# A Nanobody on an AMIN Domain, Residue by Residue

The target is an AMIN domain-containing protein from unclassified Candidatus Rokubacteria.

Target sequence: MAYKSFALDKPSRVVVDFERAQLAMADDDTIEVGNAILRRIRSSQSSPTSVRVVLDLARPRPFWIEPQAEGVVIHLGAARRP

Starting nanobody, with residues numbered sequentially along the chain as shown: EVQLQASGGGFVQPGGSLRLSCAASGATFGYNRIGWFRQAPGKEREFVSAIVNGIVIIHYYADSVKGRFTISRDNSKNTVYLQMNSLRAEDTATYYCAWKGYDDSGEATDYWGQGTQVTVSS

A model of the two together, with the target as the first chain:
């Protein structure tokens, strides 16, 4: 699955854009996590063929993305990938 | 109804390692979160690490354990693991597995397992 990712500040966010992707549900979604590390997860169909996932963070944190056969795993607060 | 069984605790010297397991039973659907909290005697319960299962999978960690603990999930099972390396005396606590699920209306339901003791001592 093709993707791009980046971090933004003010407010702290991690953004992951998936190409050639469709949300399984028809509508955009927000999950309130409410944690001091990860506040919420937002997803939207950003174009007819692209999905944007945003992780709202309480403050800037390192992250890395592990590709999987079935998508990706986003690691927040981990020191580094091996 | 979700039931959680936590295991893998024990005694270990500083610098050692332990692997905790949390087996969940009872069907889970939609978005959910499963992870670990810990509580030492006389202290407030604190978040350790969790996995969010949704449109993406997110592993996240408390600052106090980053770089030392790794959370993982067996994709073929409802089992979450916490690999704890470079253990320190301050990691001594009862570790609890917790699960939170969300229904179609976004309402959350929480379940907690019984704890497993981790003791890090010389």
């Amino acid at each position: 699955m093709a993707y791009k990712s980046f971090a933004l500040d003010k407010p702290s966010r991690v953004v992951v854009d998936f190409e050639r992707a469709q949300l399984a549900m028809a509508d955009d979604d927000t999950i309130e996590v409410g944690n001091a590390i990860l506040r919420r997860i937002r997803s939207s169909q950003s174009s007819p063929t692209s999905v944007r996932v945003v992780l709202d963070l309480a403050r800037p944190r390192p992250f890395w993305i592990e590709p999987q056969a079935e998508g990706v795993v986003i690691h927040l607060g981990a020191a580094r990938r091996p | 109804e979700v039931q959680l069984q936590a295991s893998g605790g024990g005694f270990v010297q500083p610098g050692g390692s332990l692997r905790l397991s949390c087996a969940a039973s009872g069907a889970t659907f939609g978005y959910n979160r499963i992870g670990w909290f810990r509580q030492a005697p006389g202290k407030e319960r604190e978040f350790v690490s969790a996995i969010v299962n949704g449109i993406v999978i997110i592993h996240y960690y408390a600052d106090s354990v980053k770089g030392r603990f790794t959370i993982s999930r067996d994709n073929s099972k409802n089992t979450v693991y916490l690999q704890m390396n470079s253990l320190r005396a301050e990691d001594t606590a009862t570790y609890y597995c917790a699960w939170k699920g969300y229904d179609d209306s976004g309402e959350a339901t929480d379940y907690w397992g019984q704890g497993t003791q981790v003791t890090v001592s010389s």

The structures here are computed models, and the effects on binding are estimates drawn from them; none has been tested by experiment.

## CDR2 against the target's hydrophobic strands

The first round tried the mutation Val56Met. Val56 sits in CDR2 of the nanobody, where it packed against the target's Phe18, Val53 and Ile74. Introduce Val56Met and what you get is a predicted decline in binding. The modeled methionine kept all three neighbors and added the target's Val16, while the binder's Tyr60 gained packing on the target's Val33. The contacts therefore do not account for the loss. One possibility is that this spot has little room to spare for a longer side chain. The starting design remained the running best.

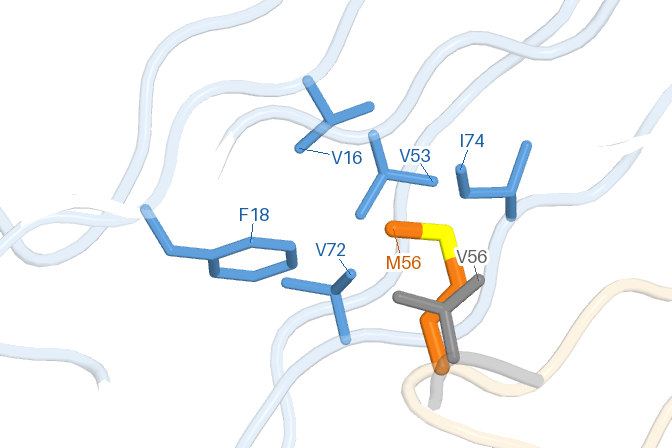
Close-up of Val56Met, with the old side chain in gray, the new one in orange and target residues including Phe18, Val53 and Ile74 in blue. In every panel, a dashed line is a polar contact in that particular model; the text follows the consensus of the predictions, so the two can differ.

The next round moved two residues along CDR2, to Ile58His. Ile58 was surrounded by nonpolar target side chains: Leu38, Ile41, Leu55 and Ile74. The Ile58His variant of this binder was predicted to be a far weaker binder than the running best. The modeling did not settle on a reliable placement for the complex, so no new contacts can be read from it. Histidine is polar, and a likely reason for the result is that it makes a poor partner for so greasy a group of neighbors. The mutation was not carried forward.

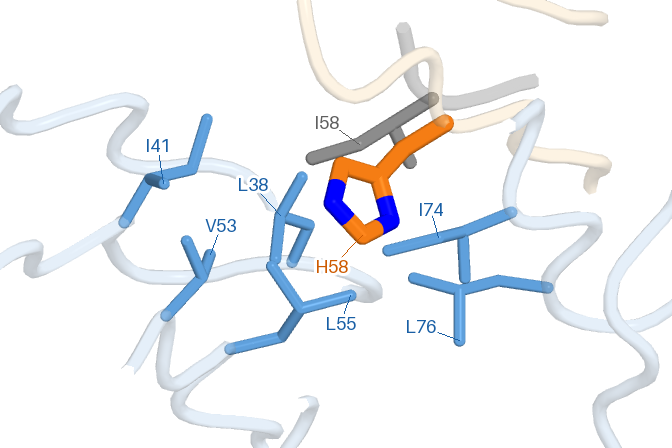
Close-up of Ile58His, the variant laid onto the earlier design's pose, with target residues including Leu38, Ile41, Leu55 and Ile74.

## CDR1 at Val33 and CDR2 at Leu23

Attention then passed to CDR1 and the mutation Arg33Thr. The side chain of the binder's Arg33 hydrogen-bonded to the backbone of the target's Val33 and also packed on that residue. The predicted consequence of Arg33Thr: binding essentially preserved. The shorter threonine made no lasting contact with the target in the model. This suggests that the arginine's contacts had been worth little overall. With no clear gain, the starting design stayed in place.

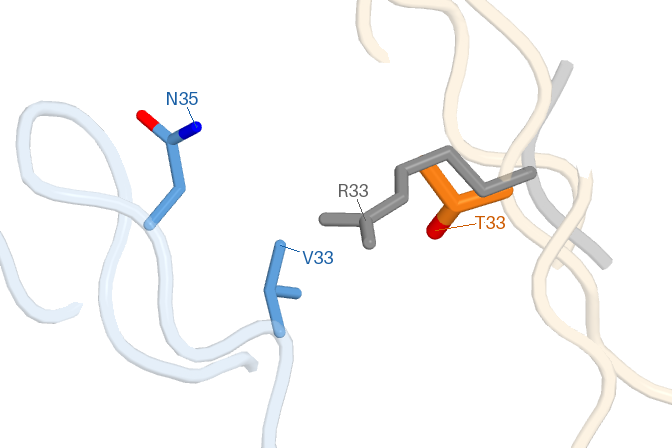
Close-up of Arg33Thr, with the target's Val33 and Asn35.

Back in CDR2, the following round tested Ile55Leu. Ile55 packed on the target's Leu23 and Ser43. Introduce Ile55Leu and what you get is no clear shift in predicted binding. Leucine kept its hold on Leu23 but no longer packed on Ser43. The two side chains are equally large and both nonpolar, which probably explains why the exchange mattered so little. The running best was unchanged.

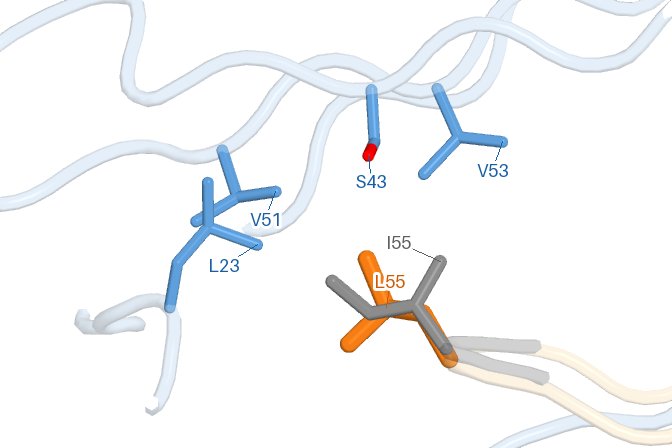
Close-up of Ile55Leu, with target residues including Leu23 and Ser43.

## Along the target strand from Val72 to Leu76

The same exchange of isoleucine for leucine was then made at position 57, as Ile57Leu. Ile57 packed on the target's Val73, and its backbone hydrogen-bonded with the backbone of Ile74. The Ile57Leu variant of this binder was predicted to be a far weaker binder than the running best. Yet the model showed leucine still packing on Val73, still paired with Ile74 through the backbone, and newly paired with Val72 in the same way. The listed contacts do not explain so large a drop. Since size and polarity barely differ, the shape of the side chain is the remaining suspect. The mutation was set aside.

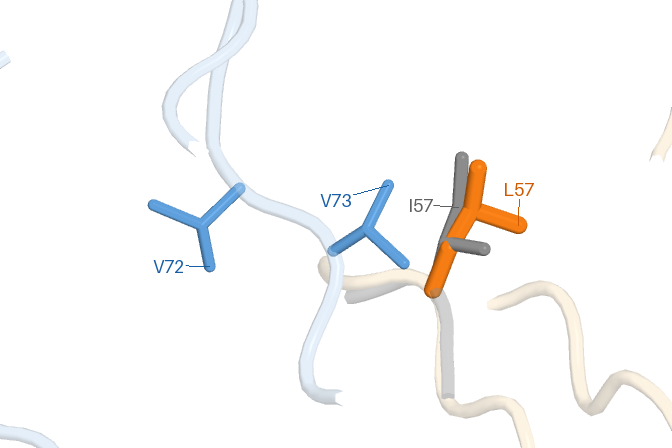
Close-up of Ile57Leu, with the target's Val72 and Val73.

Position 56 came up again with Val56Ile. As before, the valine being replaced packed on Phe18, Val53 and Ile74 of the target. The predicted consequence of Val56Ile: weakened binding. Isoleucine touched the same three residues, so once more the contacts offer no explanation. It is slightly larger than valine, and, like methionine before it, may simply have been too bulky for the space. Valine was retained.

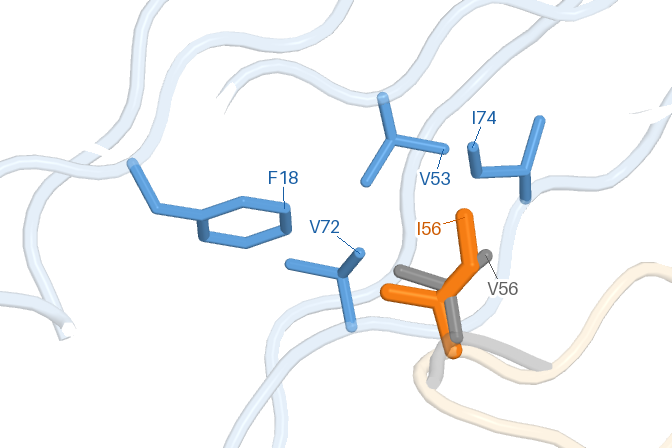
Close-up of Val56Ile, with target residues including Phe18, Val53 and Ile74.

Another round returned to position 58, this time with Ile58Phe. The isoleucine's partners were again Leu38, Ile41, Leu55 and Ile74. Introduce Ile58Phe and what you get is a large predicted decline in binding. As with histidine, the model gave no dependable arrangement from which to read contacts. Phenylalanine is nonpolar, so polarity cannot be the trouble here; its larger, rigid ring may not fit where isoleucine did. The starting design was kept.

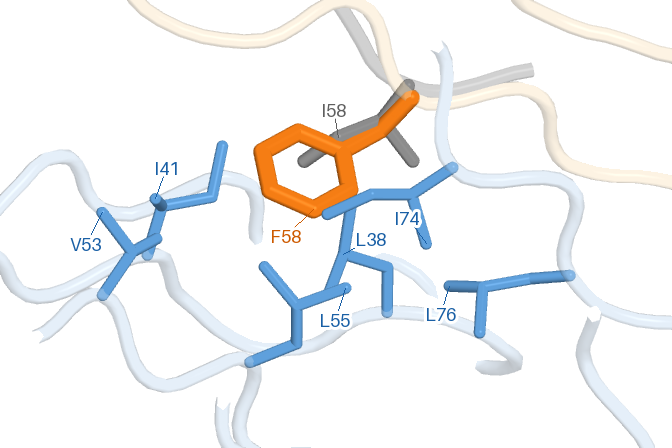
Close-up of Ile58Phe, the variant laid onto the earlier design's pose, with target residues including Leu38, Ile41, Leu55 and Ile74.

A closer relative was tried next at the same site, Ile58Leu, again replacing the isoleucine that packed on those four nonpolar residues. The Ile58Leu variant of this binder was predicted to be a far weaker binder than the running best. Leucine still packed on Ile41, Leu55 and Ile74 but lost Leu38, and elsewhere the binder's Tyr60 gave up its packing on the target's Asn35. Leucine matches isoleucine in size and is just as nonpolar, so the likely lesson is that this site is sensitive to side-chain shape. Isoleucine stayed.

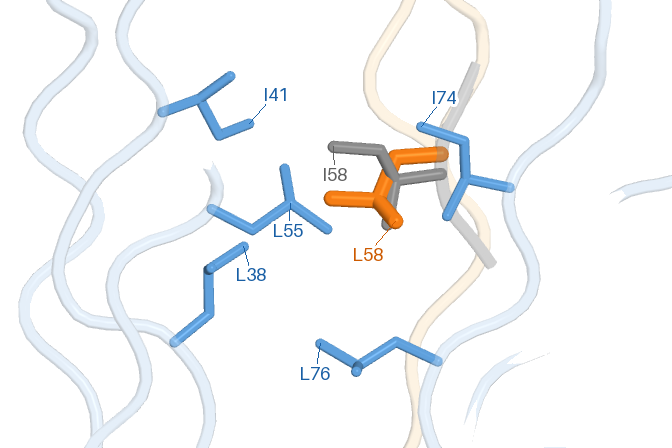
Close-up of Ile58Leu, with target residues including Leu38, Ile41, Leu55 and Ile74.

The neighboring residue, His59, was the subject of His59Lys. Its side chain packed on the target's Val73 and His75, while its backbone hydrogen-bonded with the backbones of Ile74 and Leu76. The predicted consequence of His59Lys: greatly weakened binding. No trustworthy pose emerged, so the new contacts are unknown. Lysine replaces a flat aromatic ring with a long, flexible, charged chain, and either change could be to blame. Histidine was kept.

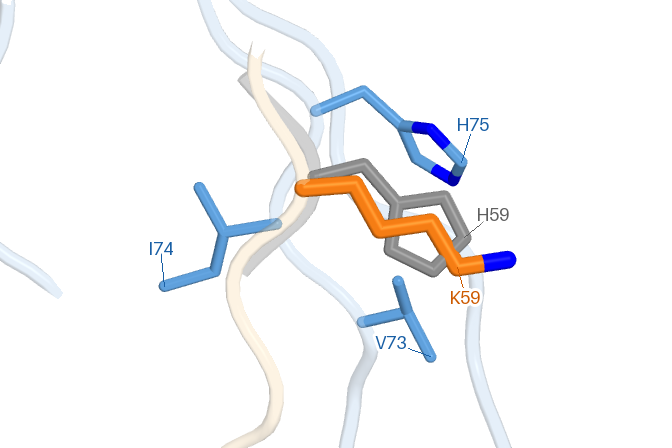
Close-up of His59Lys, with the target's Val73, Ile74 and His75.

His59Leu put an uncharged side chain at the same position, in place of the histidine that lay against Val73 and His75. Introduce His59Leu and what you get is a large predicted decline in binding. Here too the modeled complex was too uncertain to yield contacts. Because leucine carries no charge, lysine's charge cannot be the whole story. What both replacements lack is the aromatic ring, which may be what the site requires. The running best was still the starting design.

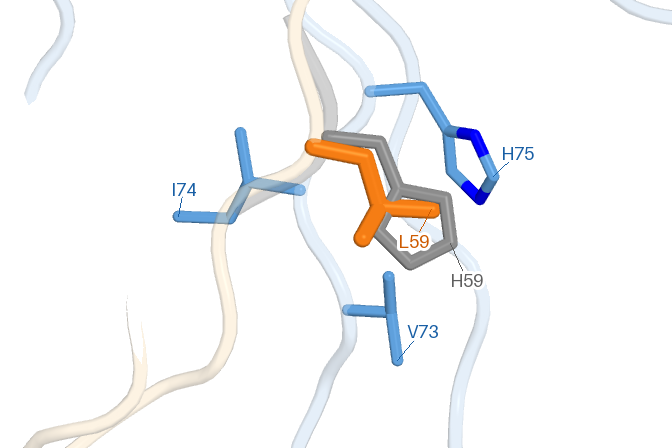
Close-up of His59Leu, with the target's Val73, Ile74 and His75.

## CDR1 beside Asp29, and CDR2 at Val53

The next round took up Tyr31Arg in CDR1. Tyr31 hydrogen-bonded to the target's Asp29 and packed on the target's Ile31. The Tyr31Arg variant of this binder was predicted to be a stronger binder than the running best. Arginine formed a salt bridge with Asp29 and packed on both Asp29 and Ile31. Opposite charges attract, so the pairing plausibly helped, although the contacts alone cannot prove that charge was decisive. This variant became the new running best, and Arg31 was carried forward.

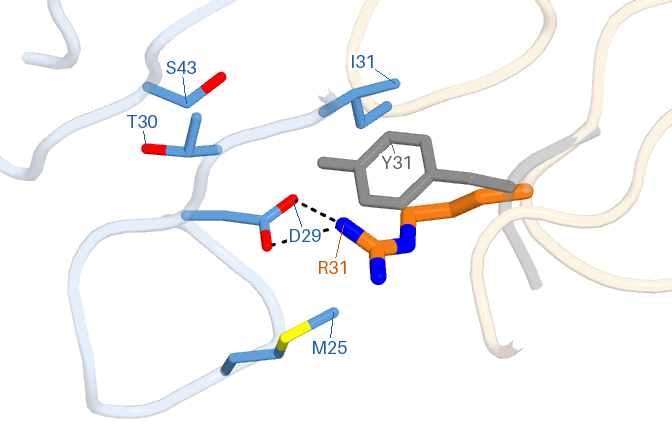
Close-up of Tyr31Arg, with target residues including Asp29 and Ile31.

With Arg31 in place, Val56Ala trimmed a side chain that, in this model, packed on the target's Phe18 and Val53. The predicted consequence of Val56Ala: binding more or less preserved. Alanine made only slight contact, with Val72 and Ile74. Elsewhere the binder's Phe47 lost its packing on Ile37, and Tyr60 lost a hydrogen bond to Asn35. Why these losses cost so little is not clear from the contacts, but the result fits a site that tolerates a smaller side chain better than a larger one. Val56 was kept.

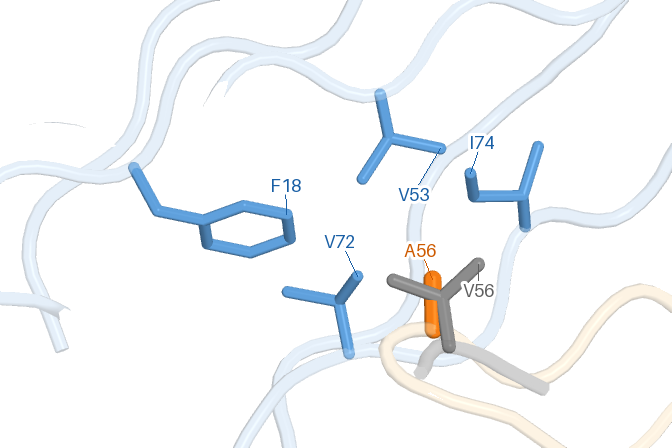
Close-up of Val56Ala, with target residues including Phe18, Val53 and Ile74.

Position 33 then returned with Arg33Ile. In the running best, the arginine's side chain hydrogen-bonded to the backbone of the target's Val33. Introduce Arg33Ile and what you get is a predicted improvement in binding. Isoleucine packed on Val33 instead. Elsewhere the binder's Tyr61 gained packing on Ala78, and the side chain of Tyr102 gained a hydrogen bond to the backbone of Glu32, while Tyr60 lost its hydrogen bond to Asn35. A nonpolar side chain probably suits the nonpolar Val33 better than a charged one. The running best now held both Arg31 and Ile33.

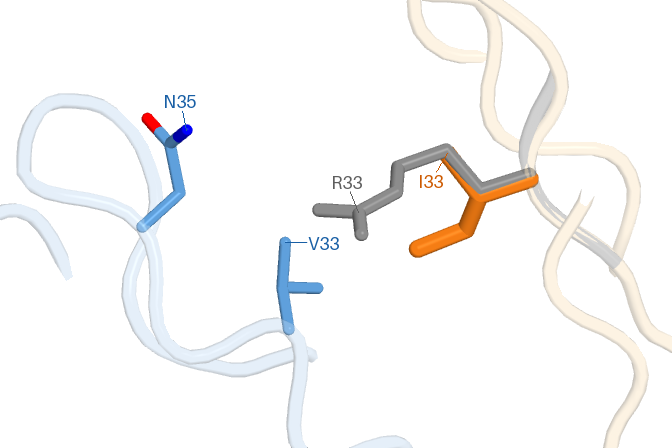
Close-up of Arg33Ile, with the target's Val33 and Asn35.

Ile33Val shortened that new side chain, which packed on the target's Val33. The Ile33Val variant of this binder was predicted to be about level with the running best. Valine made no steady contact in the model, so direct packing on Val33 may not be essential. Both side chains are nonpolar, and that shared character may matter more. Ile33 was retained.

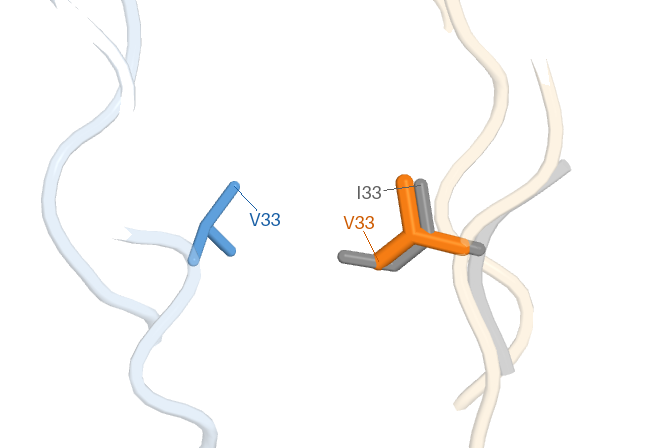
Close-up of Ile33Val, with the target's Val33.

## CDR1 and CDR3 around Ile31 and Glu32

Arg31Asn revisited the other altered CDR1 position, where arginine formed its salt bridge with Asp29 and packed on Asp29 and Ile31. The predicted consequence of Arg31Asn: binding largely preserved. Asparagine hydrogen-bonded to Asp29 and still packed on Ile31. A polar side chain without charge thus appears sufficient here, which weakens the case that the salt bridge itself was responsible for the earlier gain. Tyrosine had made the same kinds of contact as asparagine, so the contacts do not show why it ranked below arginine. Arg31 stayed.

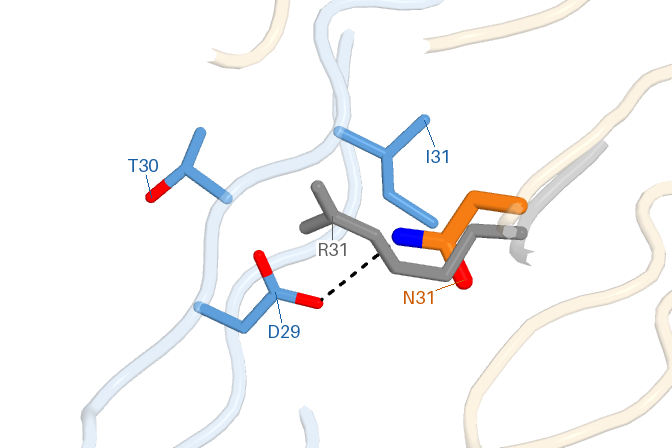
Close-up of Arg31Asn, with the target's Asp29, Thr30 and Ile31.

The round that followed turned to CDR3 with Tyr102Phe. Tyr102 packed on the target's Ile31 and Glu32, and its side chain hydrogen-bonded to the backbone of Glu32. Introduce Tyr102Phe and what you get is no clear shift in predicted binding. Phenylalanine kept only the packing on Ile31. Its ring lacks tyrosine's hydroxyl group, so the hydrogen bond was probably worth little. Tyr102 remained.

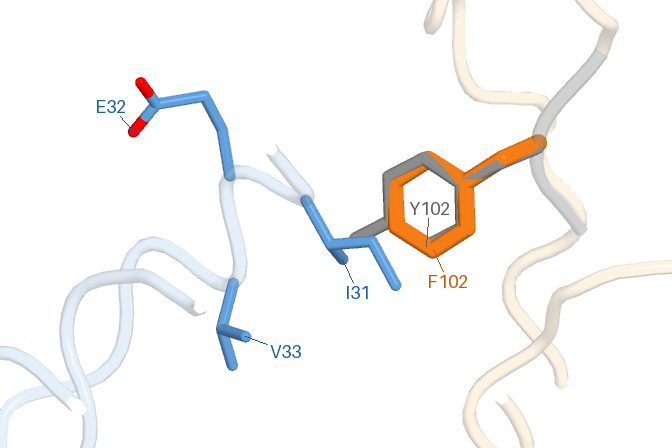
Close-up of Tyr102Phe, with the target's Ile31, Glu32 and Val33.

## The finished interface and what it asks for

That was the last round. The overall best design is the starting nanobody with Tyr31Arg + Arg33Ile, and it is predicted to bind far more strongly than the start.

Final sequence: EVQLQASGGGFVQPGGSLRLSCAASGATFGRNIIGWFRQAPGKEREFVSAIVNGIVIIHYYADSVKGRFTISRDNSKNTVYLQMNSLRAEDTATYYCAWKGYDDSGEATDYWGQGTQVTVSS

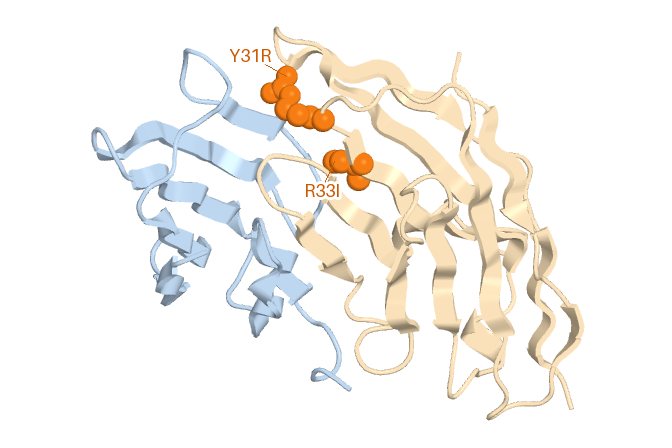
The whole final complex, with the target in pale blue, the binder in pale orange and the side chains that differ from the start as orange spheres.

The predictions favor a binder whose CDR2 lies along the target strand from Val73 to Leu76 and changes little. Position 58 calls for isoleucine among Leu38, Ile41, Leu55 and Ile74: histidine, phenylalanine and leucine all brought large predicted losses. Position 57 also favors isoleucine over leucine, the only alternative tried. Position 59 favors histidine over both lysine and leucine, perhaps for its aromatic ring. Position 56 should stay small: valine and alanine ranked alike, while isoleucine and methionine ranked lower. Position 55 is more forgiving, at least between isoleucine and leucine.

In CDR1, position 31 favors arginine or asparagine facing Asp29, with the role of charge unresolved. Position 33 favors a nonpolar side chain, isoleucine or valine, near the target's Val33. Arginine ranked lower there, and threonine did no better than arginine when tested before Arg31 was introduced. In CDR3, an aromatic ring at position 102 serves with or without the hydroxyl group, though nothing other than an aromatic was tried.

At the edge of the interface, the binder's Asp63 forms salt bridges with the target's Arg59 and Arg61. It was never varied, so its importance remains an open question. The broadest caution concerns the contacts themselves: at positions 56 and 57, replacements kept every listed neighbor and still ranked lower. Keeping the same contacts is no guarantee of keeping the predicted binding.